Designing a minibinder against PaaD

The binder covers an exposed β-strand edge and the neighboring helices of PaaD, a phenylacetic acid degradation protein from Actinomycetota. Its third strand pairs with that edge, while its helix lies across the target's helices.

Target sequence: MGNAIRPRINRTMGGSQEIADAAAAAKFAGDRNAHVMGIIVFAVTPESTTVEMTVLKSMANGLNVCRGGVVFALADRAMAFASSARGGTNLASNASIEWLAPARVGDRLVAEASKTHHQGRTGLCGVVVSGPDGVVAVLHGETEHISDEGPVSQ

Starting binder, 68 residues: EDEDVRRVEEITFTVSGKMNVTITIGIDDDGRVSATVRRRPVNDDDVPADDEVDDVIVRVVVLLLDVF

In silico complex, binder last:
Amino acid sequence: MGNAIRPRINRTMGGSQEIADAAAAAKFAGDRNAHVMGIIVFAVTPESTTVEMTVLKSMANGLNVCRGGVVFALADRAMAFASSARGGTNLASNASIEWLAPARVGDRLVAEASKTHHQGRTGLCGVVVSGPDGVVAVLHGETEHISDEGPVSQ
Amino acid sequence: EDEDVRRVEEITFTVSGKMNVTITIGIDDDGRVSATVRRRPVNDDDVPADDEVDDVIVRVVVLLLDVF
């Protein structure tokens, strides 16, 4: 189960939450990069996913600042979880990120991905990455629903 | 508007012959860095596994930001 350190806070009832939980568990189980990075899936709903990660020294430059590509990887993973929460396979066809503040070794980063719009096969997702001193980065992405087959098909 | 954002670097490559990826790095007048990552399957009917493509993208983004 991908949220071993902290229990998920679950406000949605019914089948859509069960699908979201199953999709997150299946996706996390197959995501070796998330495990290596120490990413924890903190909360899942049909419309959002929150993940967290602690910045390790191996992720940082010589000034103990987390490399921007690692921050991107965290945000991109959050978007991938959020876009797959209803099952099926979704491709992040476009993602734009701005790095707004440094993150440092030892910081706990929280990435919250929210689906902001949906039309046809296209979804829009926003991700905010926050550290102890506020927002570290913001990502906006477009996703495309590719197929109904995936870790959990519905 | 984002007309102050300057493209500093752009690279296009293909992962495993199946996914075209374009990464654009930009810098605004305040020195703030941004990036755009675009993914497009070479064949819409043959989309590769997420983990393979995503690992390559992350590695390339790290390298691009480390160079400049």

Every structure here, and every gain, loss or tie, is a computational estimate rather than a measurement. Each trial edits the working design, the best binder so far, and is compared with it.

1. What does Arg38Lys do in the binder's third strand, where the arginine only grazes target Ser93 and Asn94? Result: The variant ranks higher and becomes the working design. Lysine keeps the positive charge and rests against Asn94, perhaps because its slimmer tip fits more easily.

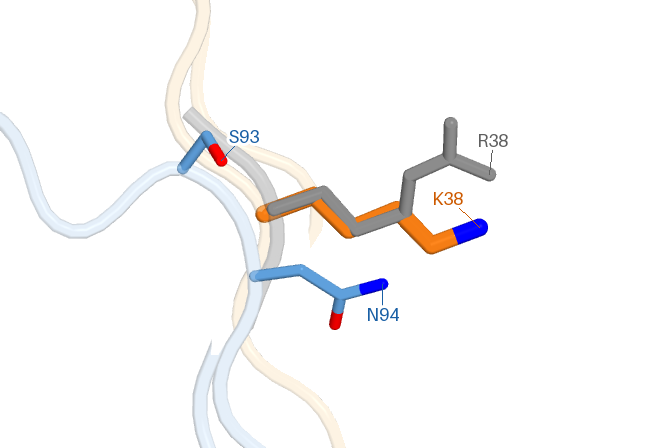
Arg38Lys beside target Ser93 and Asn94, with the old side chain gray, the new one orange and target residues blue. Each close-up shows one of several predicted models, with close polar atoms joined by dashes; the text follows the consensus of the predictions, so the two can differ.

2. How does Val37Ile fare next door, where valine contacts target Phe72 and forms a backbone hydrogen bond with target Ala95? Result: The ranking holds steady, and valine stays. Isoleucine makes the same contacts, so its extra carbon seems to add little.

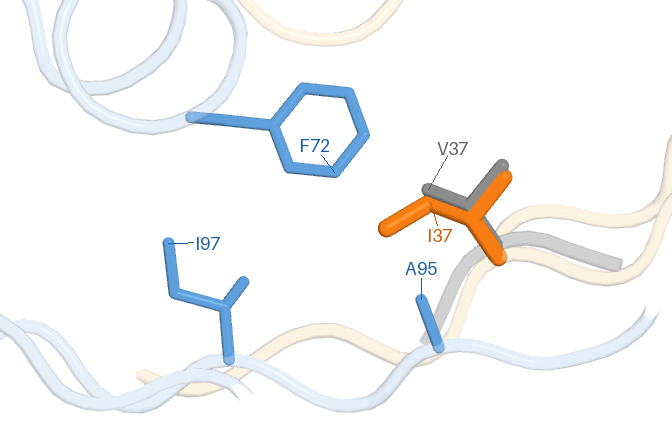
Val37Ile with target Phe72, Ala95 and Ile97.

3. What follows from Asp54Leu in the binder's helix, where aspartate forms a salt bridge with target Arg77 but sits near the like-charged target Asp76? Result: The edit is computed to be favorable and is kept. Leucine packs against target Asn33, Phe72, Ala73, Asp76 and Arg77, while binder Asp50 takes over the salt bridge. Better packing and relief of repulsion probably outweigh a few contacts lost elsewhere, including Lys38's with target Asn94.

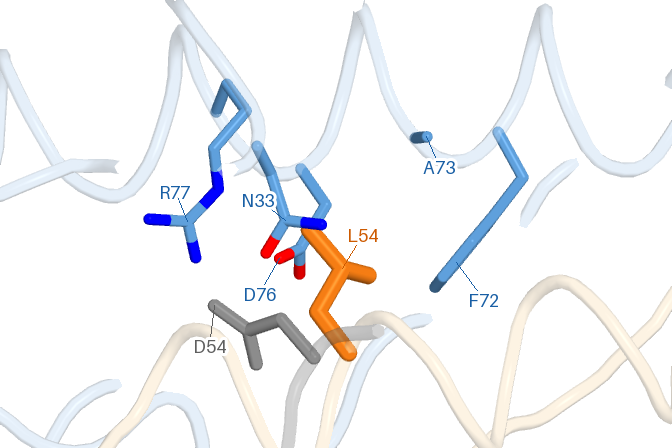
Asp54Leu among target Asn33, Phe72, Ala73, Asp76 and Arg77.

4. What about Leu54Met, which replaces the leucine nestled among those target residues? Result: This variant ranks lower, so leucine remains. Methionine reaches only Phe72 and Asp76, suggesting that a branched shape fills the site better than a flexible, unbranched one.

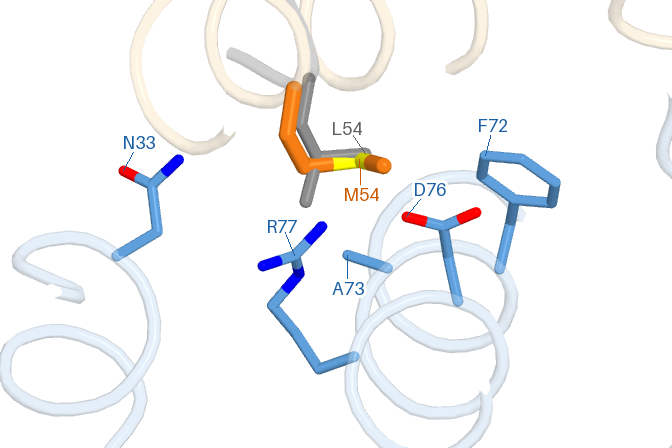
Leu54Met among target Asn33, Phe72, Ala73, Asp76 and Arg77.

5. Does Asp55Ser matter, given that this helix aspartate now just brushes target Asn33? Result: The effect is neutral, and the edit is dropped. Serine hydrogen-bonds to Asn33, but such a bond may merely replace one to water.

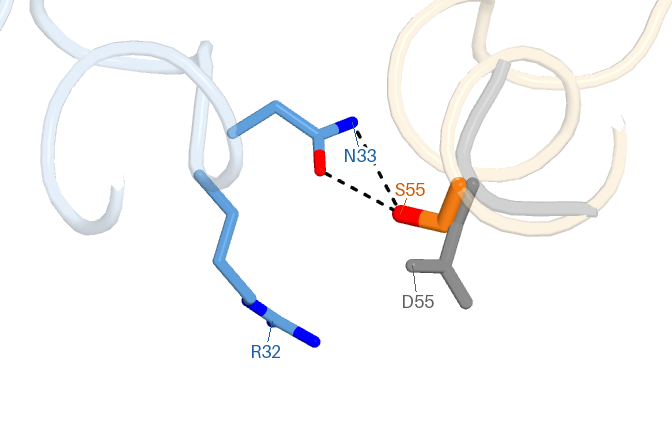
Asp55Ser near target Arg32 and Asn33.

6. What happens when Thr36Ile, Arg39Asn, Leu54Arg and Asp55Thr come together? In the strand, Thr36 hydrogen-bonds to target Ser96, and Arg39 forms a salt bridge with target Asp76 and bonds to the backbone of target Ala92 and Ser93. In the helix, Leu54 fills its site by target Phe72, and Asp55 skims target Asn33. Result: The set ranks far lower and is discarded. No reliable binding pose emerges. Losing the salt bridge and placing arginine near target Arg77 are plausible causes, but neither is isolated.

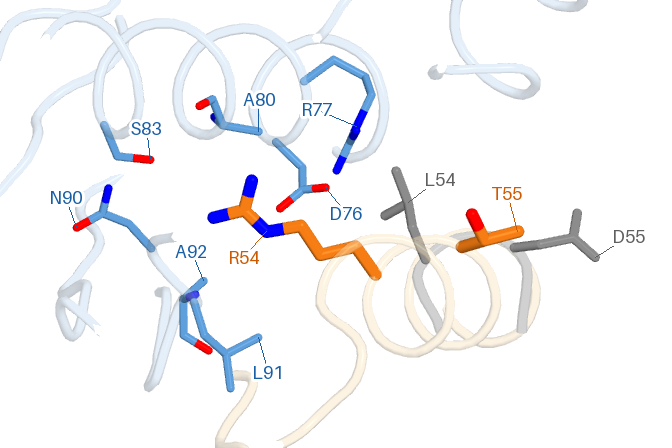
Leu54Arg and Asp55Thr, with target residues including Asp76, Arg77 and Ala80.

7. How does Thr36Asp alone affect the strand position that hydrogen-bonds to target Ser96? Result: The two designs rank about level, and threonine is retained. Aspartate preserves the bond, so either polar side chain appears to serve.

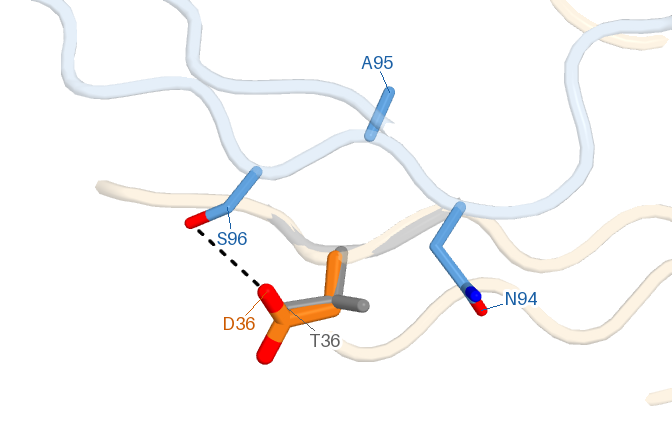
Thr36Asp with target Asn94, Ala95 and Ser96.

8. What comes of combining Ala35Asp, Lys38Arg, Arg39Lys and Asp51Ser? Ala35 pairs with the backbone of target Ile97 and touches target Trp99, Lys38 grazes target Ser93 and Asn94, and Arg39 holds target Asp76. In the helix, Asp51 lightly meets target Gly30 through Asn33. Result: The combination is computed to be strongly unfavorable and is set aside. The model cannot place the binder with confidence. A charge pressed against Trp99 may be costly, though blame cannot be assigned to one edit.

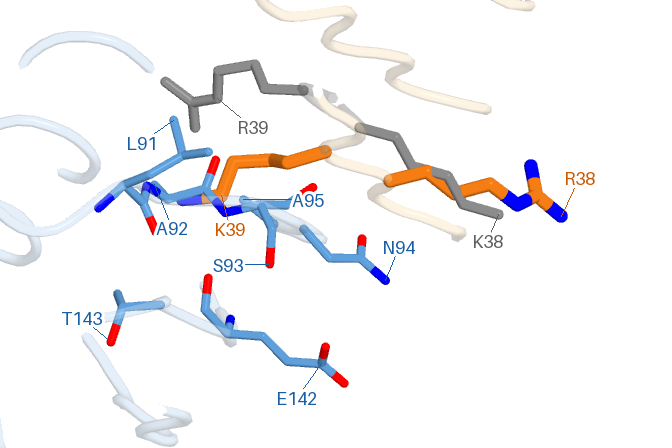
Arg39Lys and Lys38Arg, overlaid on the working design's pose, with target residues including Ala92, Ser93 and Asn94.

9. What is the effect of Val33Ile, where the strand valine both leans on target Trp99 and pairs with its backbone? Result: There is no real change, and valine stays. Isoleucine repeats both interactions, apparently gaining nothing from its size.

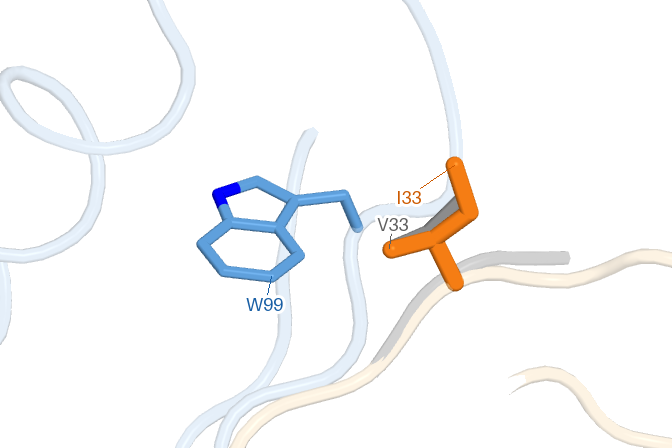
Val33Ile beside target Trp99.

10. What does Met19Phe do in the binder's second strand, where methionine scarcely reaches target Leu91? Result: The variant ranks much lower and is rejected. Phenylalanine finds no consistent target contact. The interface does little to explain so large a drop; the rigid ring might disturb the binder's own packing.

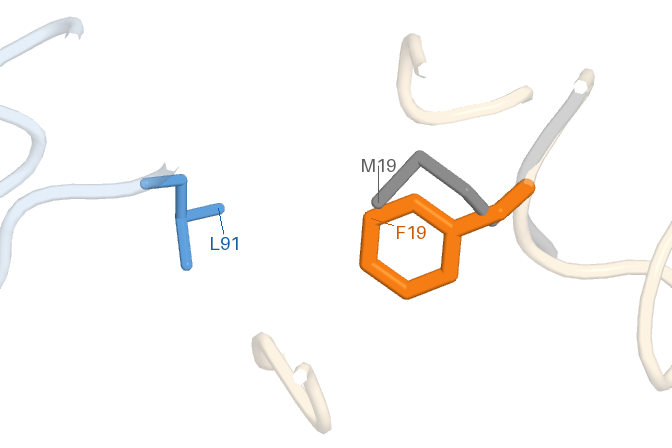
Met19Phe near target Leu91.

11. How do Ala35Arg, Arg39Ile, Leu54Arg and Val62Ala fare together? Ala35 touches target Trp99, Arg39 pairs with target Asp76, Leu54 sits against target Phe72 and its neighbors, and helix residue Val62 contacts target Arg67. Result: They are computed to be highly unfavorable, and none is kept. The binder's position becomes uncertain. As in trial 6, the loss of Arg39 comes with arginine at 54, so their effects cannot be separated.

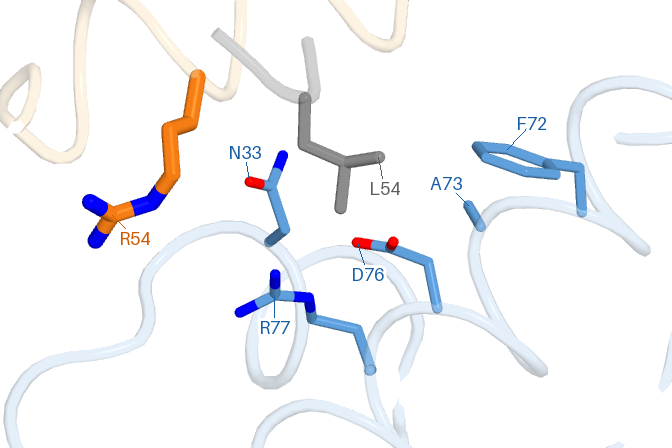
Leu54Arg, overlaid on the working design's pose, with target Asn33, Phe72, Ala73, Asp76 and Arg77.

12. What does Val62Asn do by itself, at the valine lying against target Arg67? Result: It ranks higher and joins the working design. Asparagine keeps that contact and hydrogen-bonds to the backbone of target Gly69, which valine's side chain cannot do. This likely accounts for the gain, even though binder Thr36 and Arg39 lose their bonds to target Ser96 and Ala92, respectively.

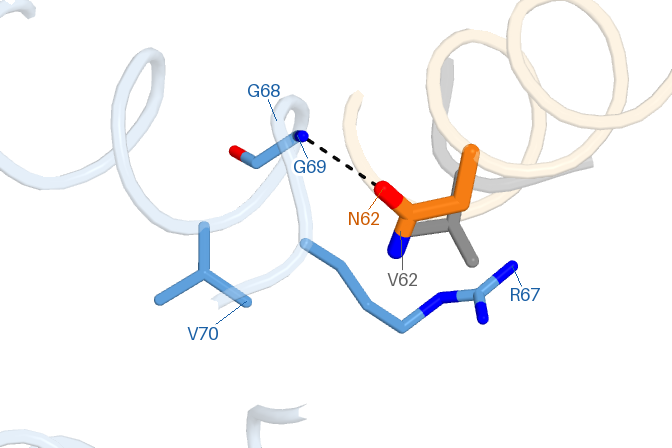
Val62Asn with target Arg67, Gly68, Gly69 and Val70.

13. What about Ala49Asp, Asp51Ser, Val58Thr and Phe68Leu as a group? Loop residues Ala49 and Phe68 make no lasting target contact. In the helix, Asp51 rests on target Arg32 and Asn33, and Val58 on target Gly69. Result: The group is computed to be favorable, and all four carry forward. Ser51 hydrogen-bonds to the backbone of target Arg32 and still touches Asn33, while Thr58 meets target Val70 as well as Gly69. Asp49 and Leu68 stay clear of the target. The helix contacts may explain the gain, but no edit can be credited alone.

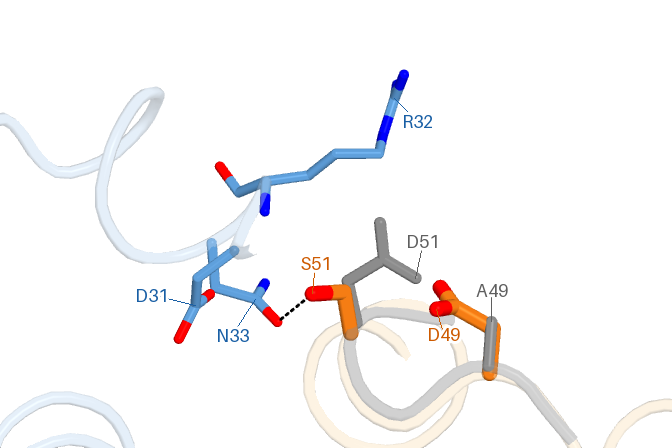
Asp51Ser and Ala49Asp near target Asp31, Arg32 and Asn33.

14. How does Ser51Asn compare, given serine's backbone bond to target Arg32 and contact with target Asn33? Result: It is roughly a tie, so serine remains. Asparagine bonds to the backbone of both and touches target Asp31, and binder Asp49 gains a salt bridge with target Arg32. Extra polar contacts here seem to bring little.

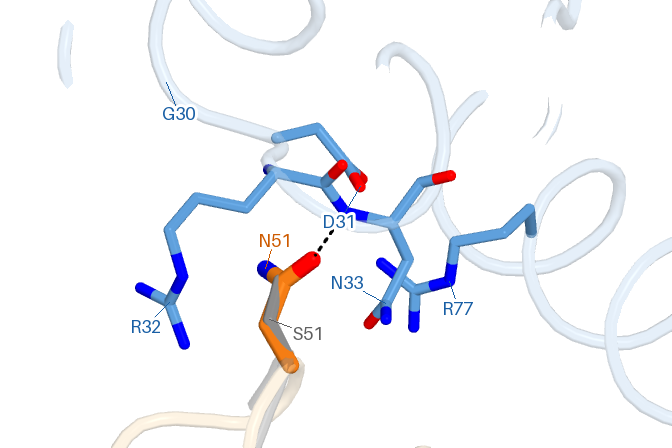
Ser51Asn with target Gly30 through Asn33, and Arg77.

15. What happens with Ser34Thr, Val47Thr, Asp50Ala and Val61Leu? Strand residue Ser34 touches target Glu98, and loop residue Val47 target Leu91. In the helix, Asp50 forms a salt bridge with target Arg77, and Val61 contacts target Gly69 and Trp99. Result: The ranking hardly moves, and the set is not adopted. Thr34 keeps Glu98, Thr47 only grazes target Ile146, Ala50 gives up the salt bridge, and Leu61 trades Trp99 for target Phe72. These changes may be individually minor or may cancel.

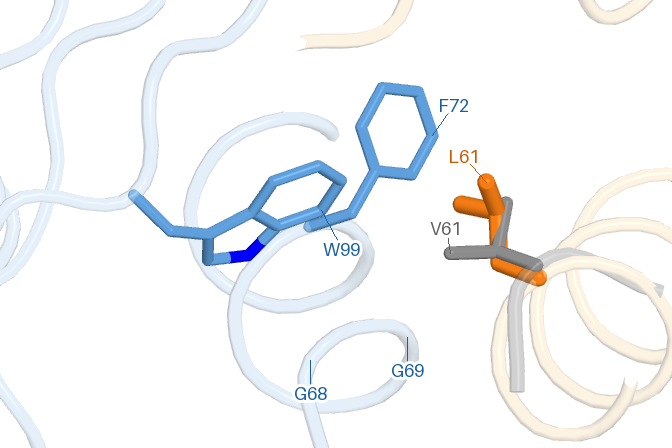
Val61Leu with target Gly68, Gly69, Phe72 and Trp99.

16. Does Ile25Val matter in the second strand, where isoleucine has no stable target contact? Result: The edit is computed to be neutral and is left out. Valine also stays off the target, and the fold presumably tolerates the smaller side chain.

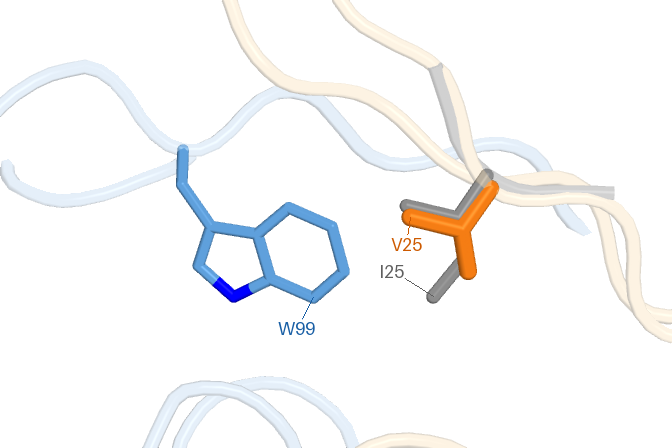
Ile25Val, shown with target Trp99.

The best design overall comes from trial 13 and carries Arg38Lys, Ala49Asp, Asp51Ser, Asp54Leu, Val58Thr, Val62Asn and Phe68Leu. It ranks far higher than the start, with a confidently predicted interface.

Final binder: EDEDVRRVEEITFTVSGKMNVTITIGIDDDGRVSATVKRRPVNDDDVPDDSEVLDVITRVVNLLLDVL

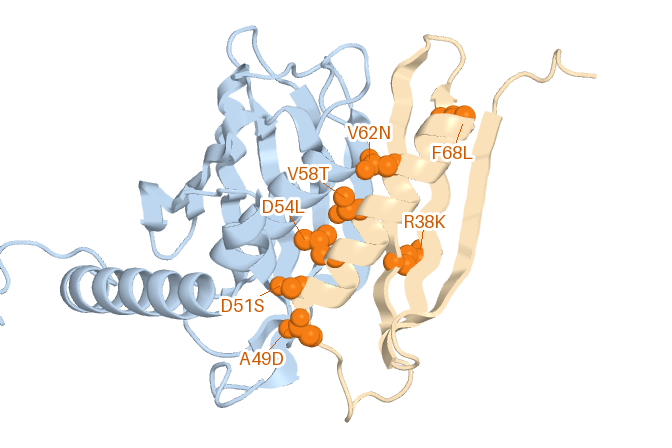
The final complex, with the target pale blue, the binder pale orange and side chains that differ from the start as orange spheres.

What does PaaD want from a binder? The predictions favor a strand whose positions 33, 35, 37 and 39 pair with the backbone of target Trp99, Ile97, Ala95 and Ser93. Compact nonpolar side chains suit the first three, and arginine at 39 reaches target Asp76. Lysine is preferred to arginine at 38.

Along the binder's helix, they favor leucine at 54 and asparagine at 62, which bonds to the backbone of target Gly69. Nonpolar residues at 57, 61 and 65 cover target Phe72 and Trp99, small hydroxyl side chains fit at 51 and 58, and aspartates at 50 and 66 meet target Arg77 and Arg67.

The predictions argue against aspartate or methionine at 54 and phenylalanine at 19. Charges at 35, arginine at 54 and replacements for Arg39 also warrant caution, although these were tried only in combination.